Substitutions in a minibinder against a Nitrospira protein

The target is the large polyvalent protein associated domain-containing protein from Nitrospira, possibly one domain of it: MTEQQVIKKNLAVIRAYLKSKFPGCVITEESHPSLYHTFTVRHEKLHKGYKLRVGWSRLTDRSHTQEETRAELGHVDVASRMMQAGDKWFYW

The starting design is an 89-residue minibinder: MSEYSEEELERFFGEFALKYLKNPKDRTNFVFAIEENGYEKLKRGLSLADFEDEKIKYILSKYPEAKEAFEILLKASSIEEALERLLSR

Co-folded model of the target and the binder:
Amino acid sequence: MTEQQVIKKNLAVIRAYLKSKFPGCVITEESHPSLYHTFTVRHEKLHKGYKLRVGWSRLTDRSHTQEETRAELGHVDVASRMMQAGDKWFYW
Amino acid sequence: MSEYSEEELERFFGEFALKYLKNPKDRTNFVFAIEENGYEKLKRGLSLADFEDEKIKYILSKYPEAKEAFEILLKASSIEEALERLLSR
Repeated sequence: MTEQQVIKKNLAVIRAYLKSKFPGCVITEESHPSLYHTFTVRHEKLHKGYKLRVGWSRLTDRSHTQEETRAELGHVDVASRMMQAGDKWFYW
Repeated sequence: MSEYSEEELERFFGEFALKYLKNPKDRTNFVFAIEENGYEKLKRGLSLADFEDEKIKYILSKYPEAKEAFEILLKASSIEEALERLLSR
């Protein structure tokens, strides 16, 4: 599996997690290769936005299955951490 | 020392990390530490010697050339000058 395929798999898990935690929100993404990948979650009607930066080393991680990554997102409670950060980035 | 915005500091330290921090985990940890804990101190003009963040100091101890490059930000008169000096090293 190529590094780019690993990154795509890890991003897909994170994206699905965010969609499930923030239903009805628009998710915007931007990649900064070798640094991090960003997710911005915006609730159009409430004018609320939440922000996540995922480290590149986590995206290139080959040692965890998608299920393990999903479990870690839940265990850390990334969605709550993003909400607690308010206008600032939560860094994972 | 120039006053820099958070966006300007983000640009500088992104390029800094890519150029000097060859280990990907060190790049991520450095960028996150700078953005979480360092920008307010850097905006006040604190040098690396006055900047006592333990994570940043630990990472930079592994990359001696990076320590010298860190001071470019303090000596430059603009972010564009700082980036030019950083990338020309």

The target site comprises strand residues L35, Y36, R53, V54, G55, Y91 and W92, loop residues P33, S34 and W89, and helical S57. Every structure and binding effect here is computed rather than measured. Each mutant is made from the running best, initially the starting design, which has no reliable placement on the target. Residues below belong to the binder unless marked as the target's.

Does the P24T, F32W mutant retain less affinity than the running best?

Result: Yes, it is predicted to retain less. Helix 2 loses a rigid proline and gains a larger ring, but neither design docks reliably, so contacts cannot explain the drop.

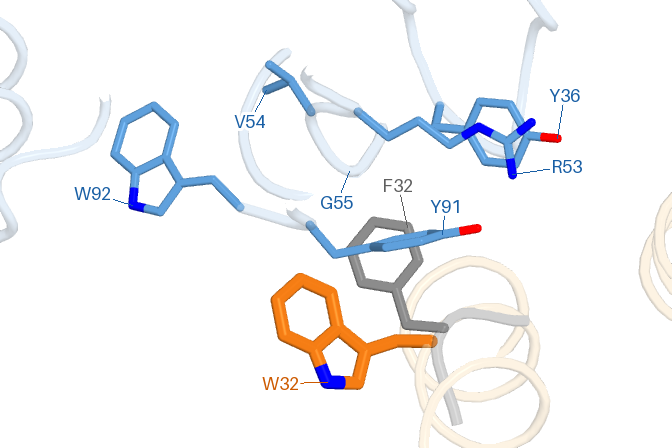
F32W with target Y36, R53, Y91 and W92, with the old side chain gray, the new one orange and target residues blue. The close-ups each come from a single predicted structure, whose polar contacts are dashed; only those that persist from model to model count as bonds in the text.

After V31F, does the binder bind more or less avidly?

Result: Less avidly, the prediction suggests. A bulky ring replaces a small branched side chain in helix 2, and the binding position stays uncertain.

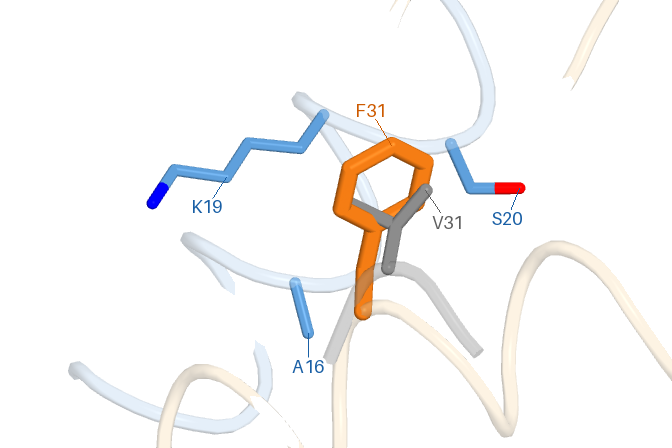
V31F with target A16, K19 and S20, the old binder overlaid on the new pose.

What does Y20V do to target engagement?

Result: Engagement is predicted to weaken. Helix 1 loses an aromatic ring, but there is no dependable complex to show why that matters.

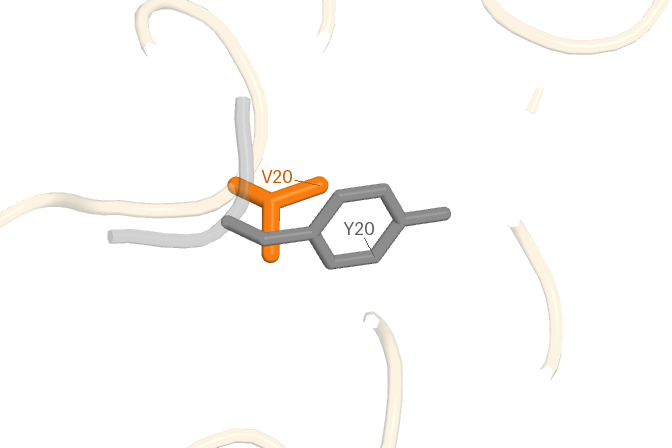
Y20V, with no target residue close enough to draw.

Would T28F, V31K and F32K together change binding?

Result: Yes, modelled binding is weaker. Helix 2 gains a ring and trades two hydrophobic side chains for charged ones, still without a clear docking position.

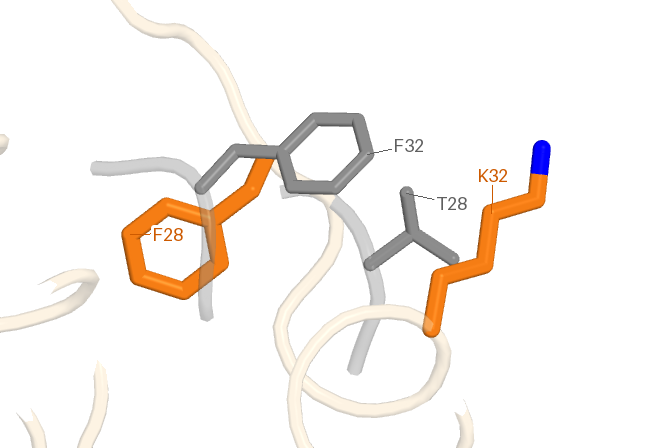
F32K and T28F, the old binder overlaid on the new pose, with no target residue in range.

Can I make T28F alone without losing binding?

Result: Yes, predicted binding improves greatly, and this becomes the running best. The binder now docks convincingly, with F28 against target Y36, R53, V54, G55, Y91 and W92. Its ring plausibly fills an aromatic-lined hollow that small, polar threonine cannot. The previous mutant also had F28, so one or both of its lysines apparently cancel the benefit.

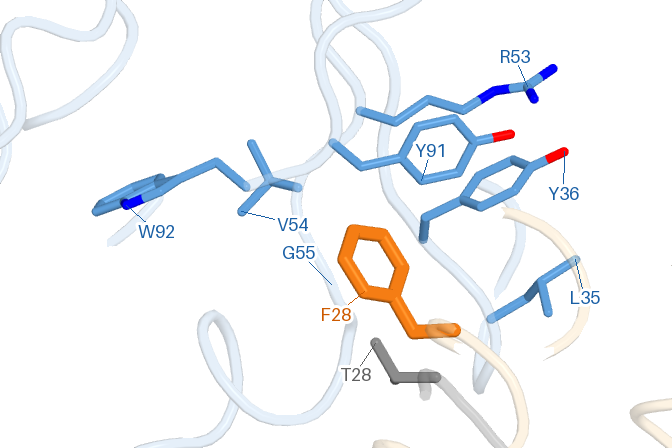
T28F with target L35, Y36, R53, V54, G55, Y91 and W92.

Does N29Y with E35D impair binding?

Result: No, computed binding improves, and both substitutions are carried forward. Position 29 in helix 2 has no lasting target contact either way. D35, like E35, hydrogen-bonds to target Y91 and rests against it. The shorter acid may hold that bond with less flexibility, but neither substitution is tested alone.

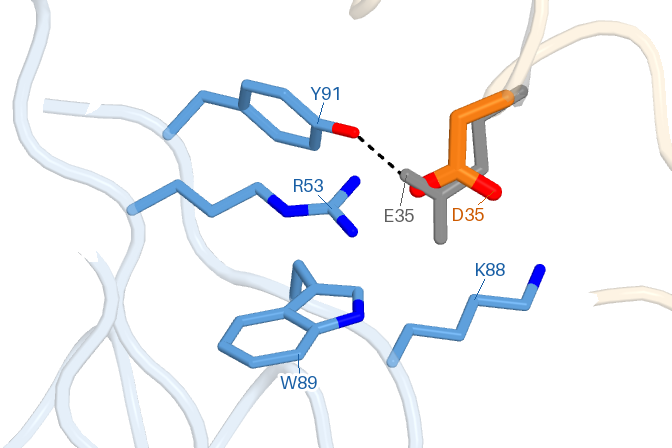
E35D with target R53, K88, W89 and Y91.

Does the L46E mutant retain less affinity than the running best?

Result: No, predicted affinity is about the same, and the substitution is not kept. Neither residue at this helix 3 position steadily touches the target, which may explain the tolerance.

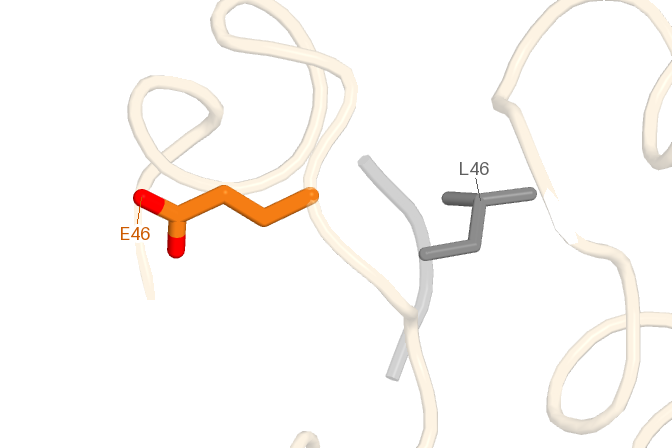
L46E, the old binder overlaid on the new pose, with no target residue nearby.

After L18E, F28A and F32I, does the binder bind more or less avidly?

Result: Far less avidly, by prediction. In the running best, L18 meets target S34, F28 sits among the target's aromatics, and F32 meets target Y91. The mutant has no reliable placement. Removing the F28 ring is a likely cause, though the three effects are not separated.

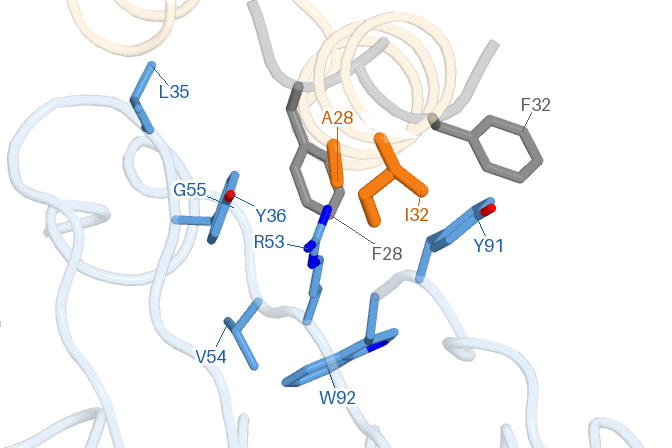
F28A and F32I with target Y36, R53, Y91 and W92.

What do A17G and R27K do to target engagement?

Result: Much weaker engagement is expected. Beforehand, A17 grazes target L35, while R27 lies against target S34 and hydrogen-bonds to its backbone. Afterwards, docking is uncertain. Glycine may loosen helix 1, or lysine may fail to reproduce arginine's bonding geometry despite sharing its charge.

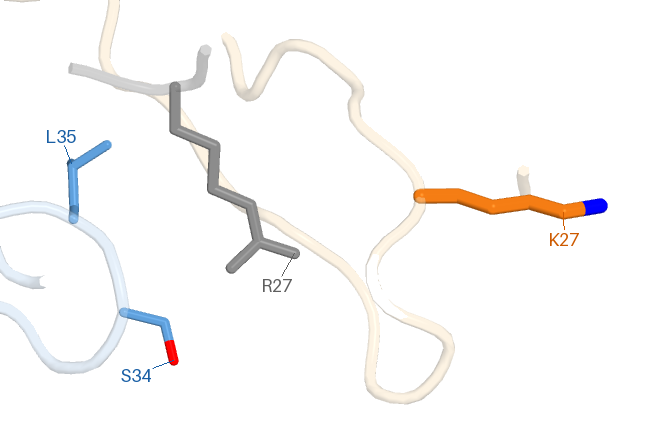
R27K with target S34 and L35, the mutant overlaid on the earlier pose.

Would A17L with F32I leave the binder binding any differently?

Result: Yes, far more weakly in the model. L17 now presses on target L35, as do L18 and R27, and I32 still meets target Y91. V31 moves from target L35 to target Y91. The added contacts may reflect a rearranged, poorer fit, but neither substitution can be singled out.

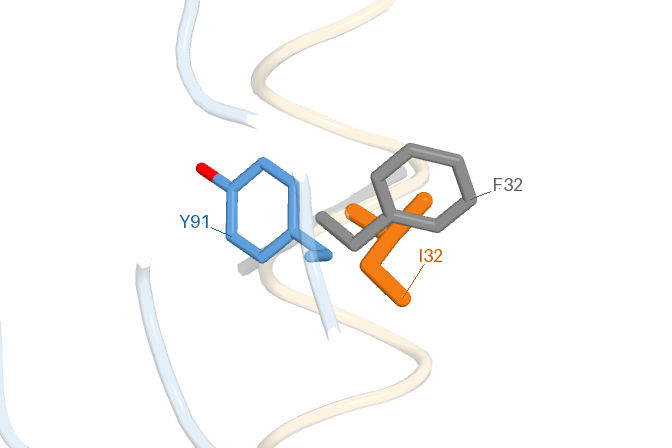
F32I with target Y91.

Can I make Y20S without losing binding?

Result: No, predicted binding drops sharply. Neither tyrosine nor serine at this helix 1 position keeps contact with the target. The binder shifts its placement, but direct contacts do not explain why.

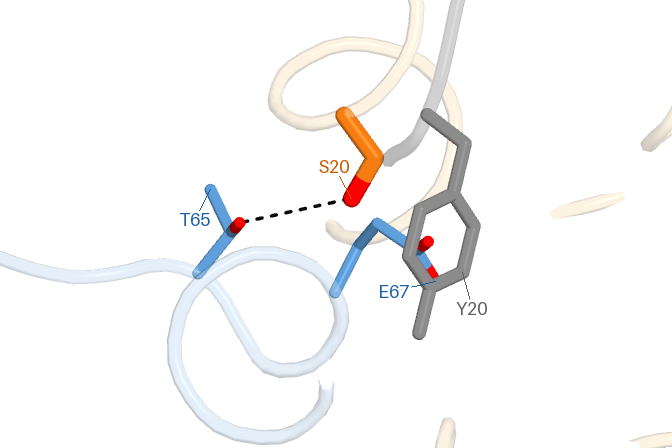
Y20S with target T65 and E67, the old binder overlaid on the new pose.

Does L18E alone impair binding?

Result: Yes, computed binding is severely impaired. L18 in helix 1 rests on target S34, whereas the mutant has no trustworthy docked position. Burying a charge against this target loop is probably costly. The earlier triple mutant containing L18E therefore need not owe its loss to F28A.

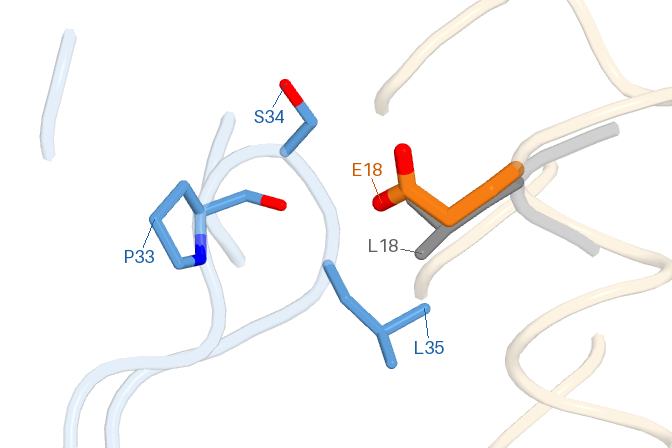
L18E with target P33, S34 and L35, the mutant overlaid on the earlier pose.

Does the E3R, E6D, Y20S mutant retain less affinity than the running best?

Result: No, it is predicted to hold more, and all three substitutions are kept. Position 3 lies in a loop and the others in helix 1, and none steadily touches the target before or after. Since Y20S alone fares much worse, its effect seems to depend on E3R, E6D or both. The contacts offer no explanation.

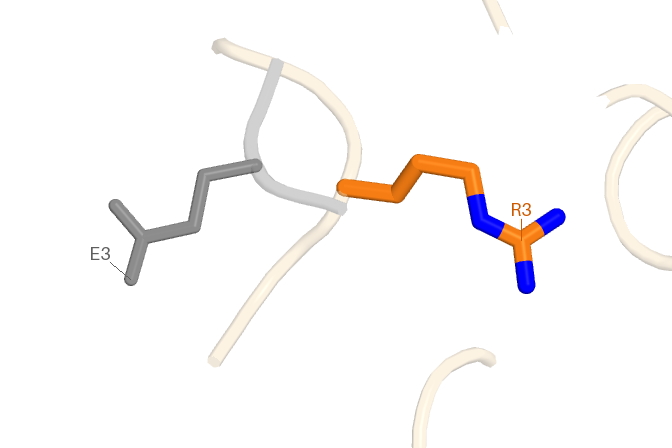
E3R, with no target residue close enough to draw.

After F28I, V31L and F32L, does the binder bind more or less avidly?

Result: Much less avidly, the calculation suggests. The original trio covers the target's hydrophobic patch, with F28 among the aromatics, V31 on target L35 and Y36, and F32 on target Y91. The mutant cannot be placed with confidence. All three replacements are hydrophobic, so shape probably matters too.

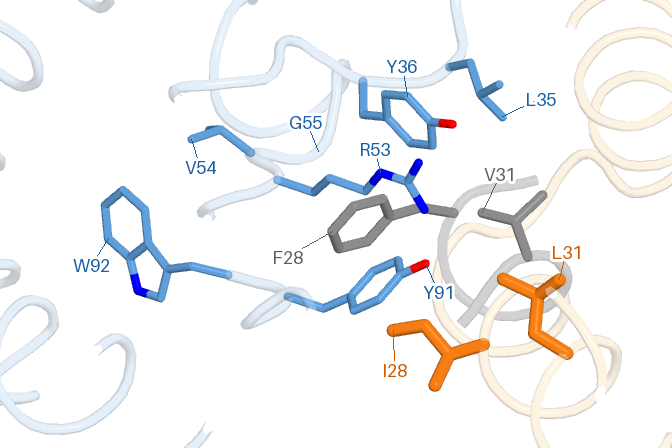
F28I and V31L with target L35, Y36, Y91 and W92, the mutant overlaid on the earlier pose.

What do L18H, K25T and F28I do to target engagement?

Result: Predicted engagement is far weaker. The substitutions alter the L18 contact with target S34, the K25 contact with target S57 and the broad F28 contact, and no clear binding position remains. F28I recurs here, suggesting that isoleucine cannot stand in for the flat ring, although it is never tested alone.

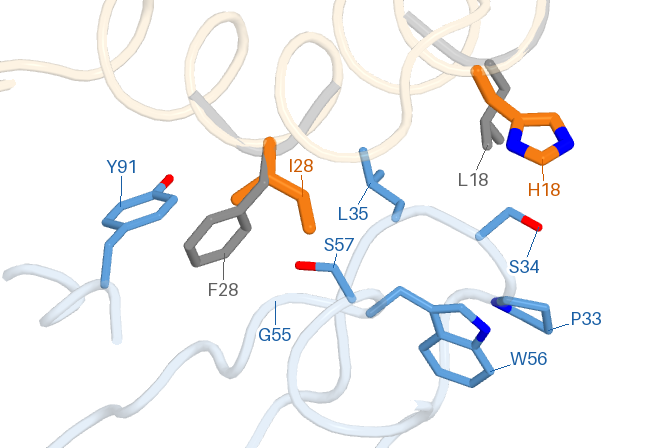
F28I and L18H with target P33, S34, L35, G55, S57 and Y91, the mutant overlaid on the earlier pose.

Would F32L alone leave the binder binding any differently?

Result: No, modelled binding is essentially unchanged, and the running best stays. Leucine lies against target Y91 as phenylalanine does, so a ring seems unnecessary here. This points to F28I, V31L or both in the earlier loss involving F32L.

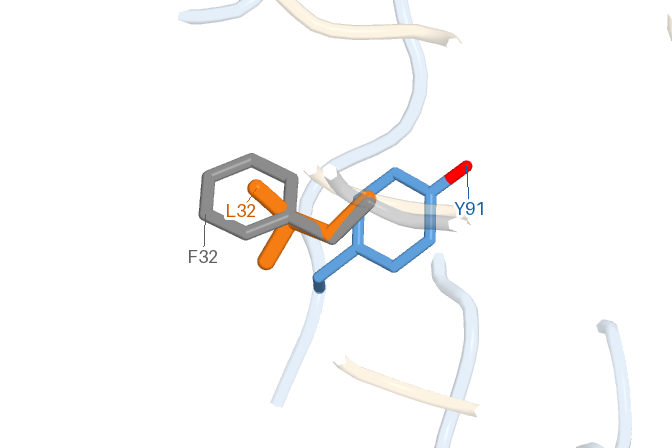
F32L with target Y91.

Can I make E10V without losing binding?

Result: No, binding is expected to fall steeply. E10 in helix 1 forms a salt bridge with target R53, whereas valine only brushes target Y36 and R53. V31 also loses its contact with target L35. The charge pair probably helps hold the binder in register.

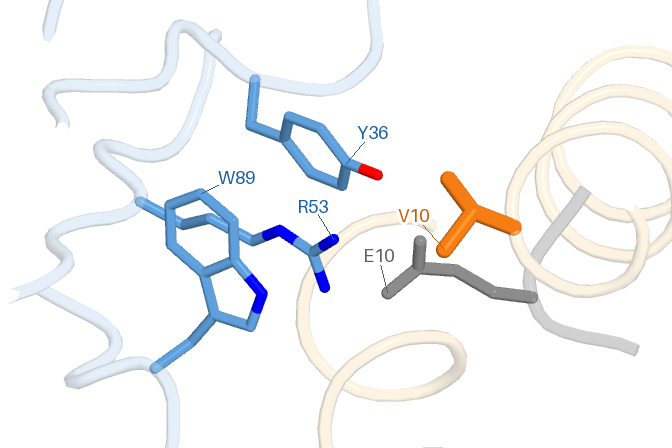
E10V with target Y36, R53 and W89.

Does E10S with D35F impair binding?

Result: Yes, predicted binding is greatly impaired, and docking becomes unreliable. Serine cannot form the salt bridge with target R53, and the phenylalanine side chain cannot hydrogen-bond to target Y91. The E10V result suggests that losing the bridge could suffice, leaving the effect of D35F unresolved.

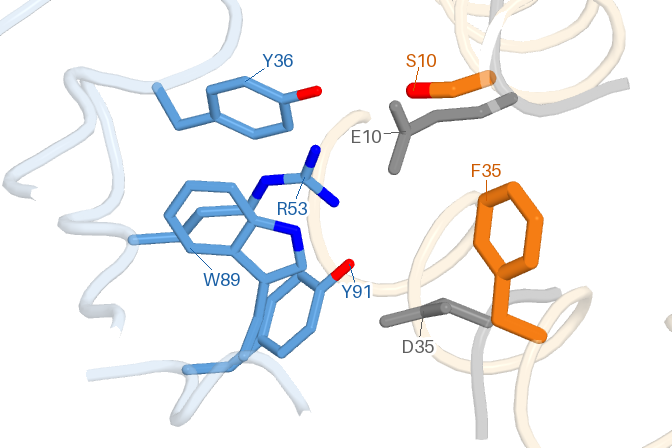
D35F and E10S with target Y36, R53, W89 and Y91, the mutant overlaid on the earlier pose.

The overall best carries E3R, E6D, Y20S, T28F, N29Y and E35D, has a confidently modelled interface, and is predicted to bind far better than the start: MSRYSDEELERFFGEFALKSLKNPKDRFYFVFAIDENGYEKLKRGLSLADFEDEKIKYILSKYPEAKEAFEILLKASSIEEALERLLSR

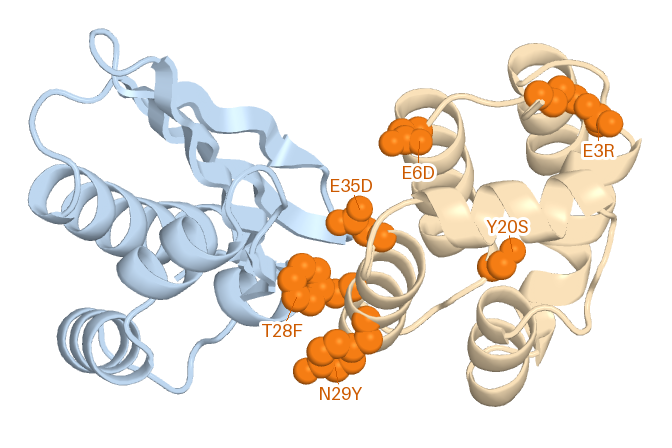
The final complex, with the target pale blue, the binder pale orange and side chains that differ from the start as orange spheres.

The predictions favor a binder centred on phenylalanine at position 28, set against target Y36, R53, V54, G55, Y91 and W92. Beside it they favor hydrophobic support: valine at 31 on target L35 and Y36, phenylalanine or leucine at 32 on target Y91, and leucine at 18 on target S34. An acid at 10 pairs with target R53. The favored design also has R27 bonding to the backbone of target S34, D35 bonding to target Y91 and K25 resting on target S57, though none of these three is tested alone.

The predictions argue against glutamate at 18 and against losing the acid at 10. On the less direct evidence of combined substitutions, they also discourage a nonaromatic residue at 28, lysines at 31 and 32, and replacing A17.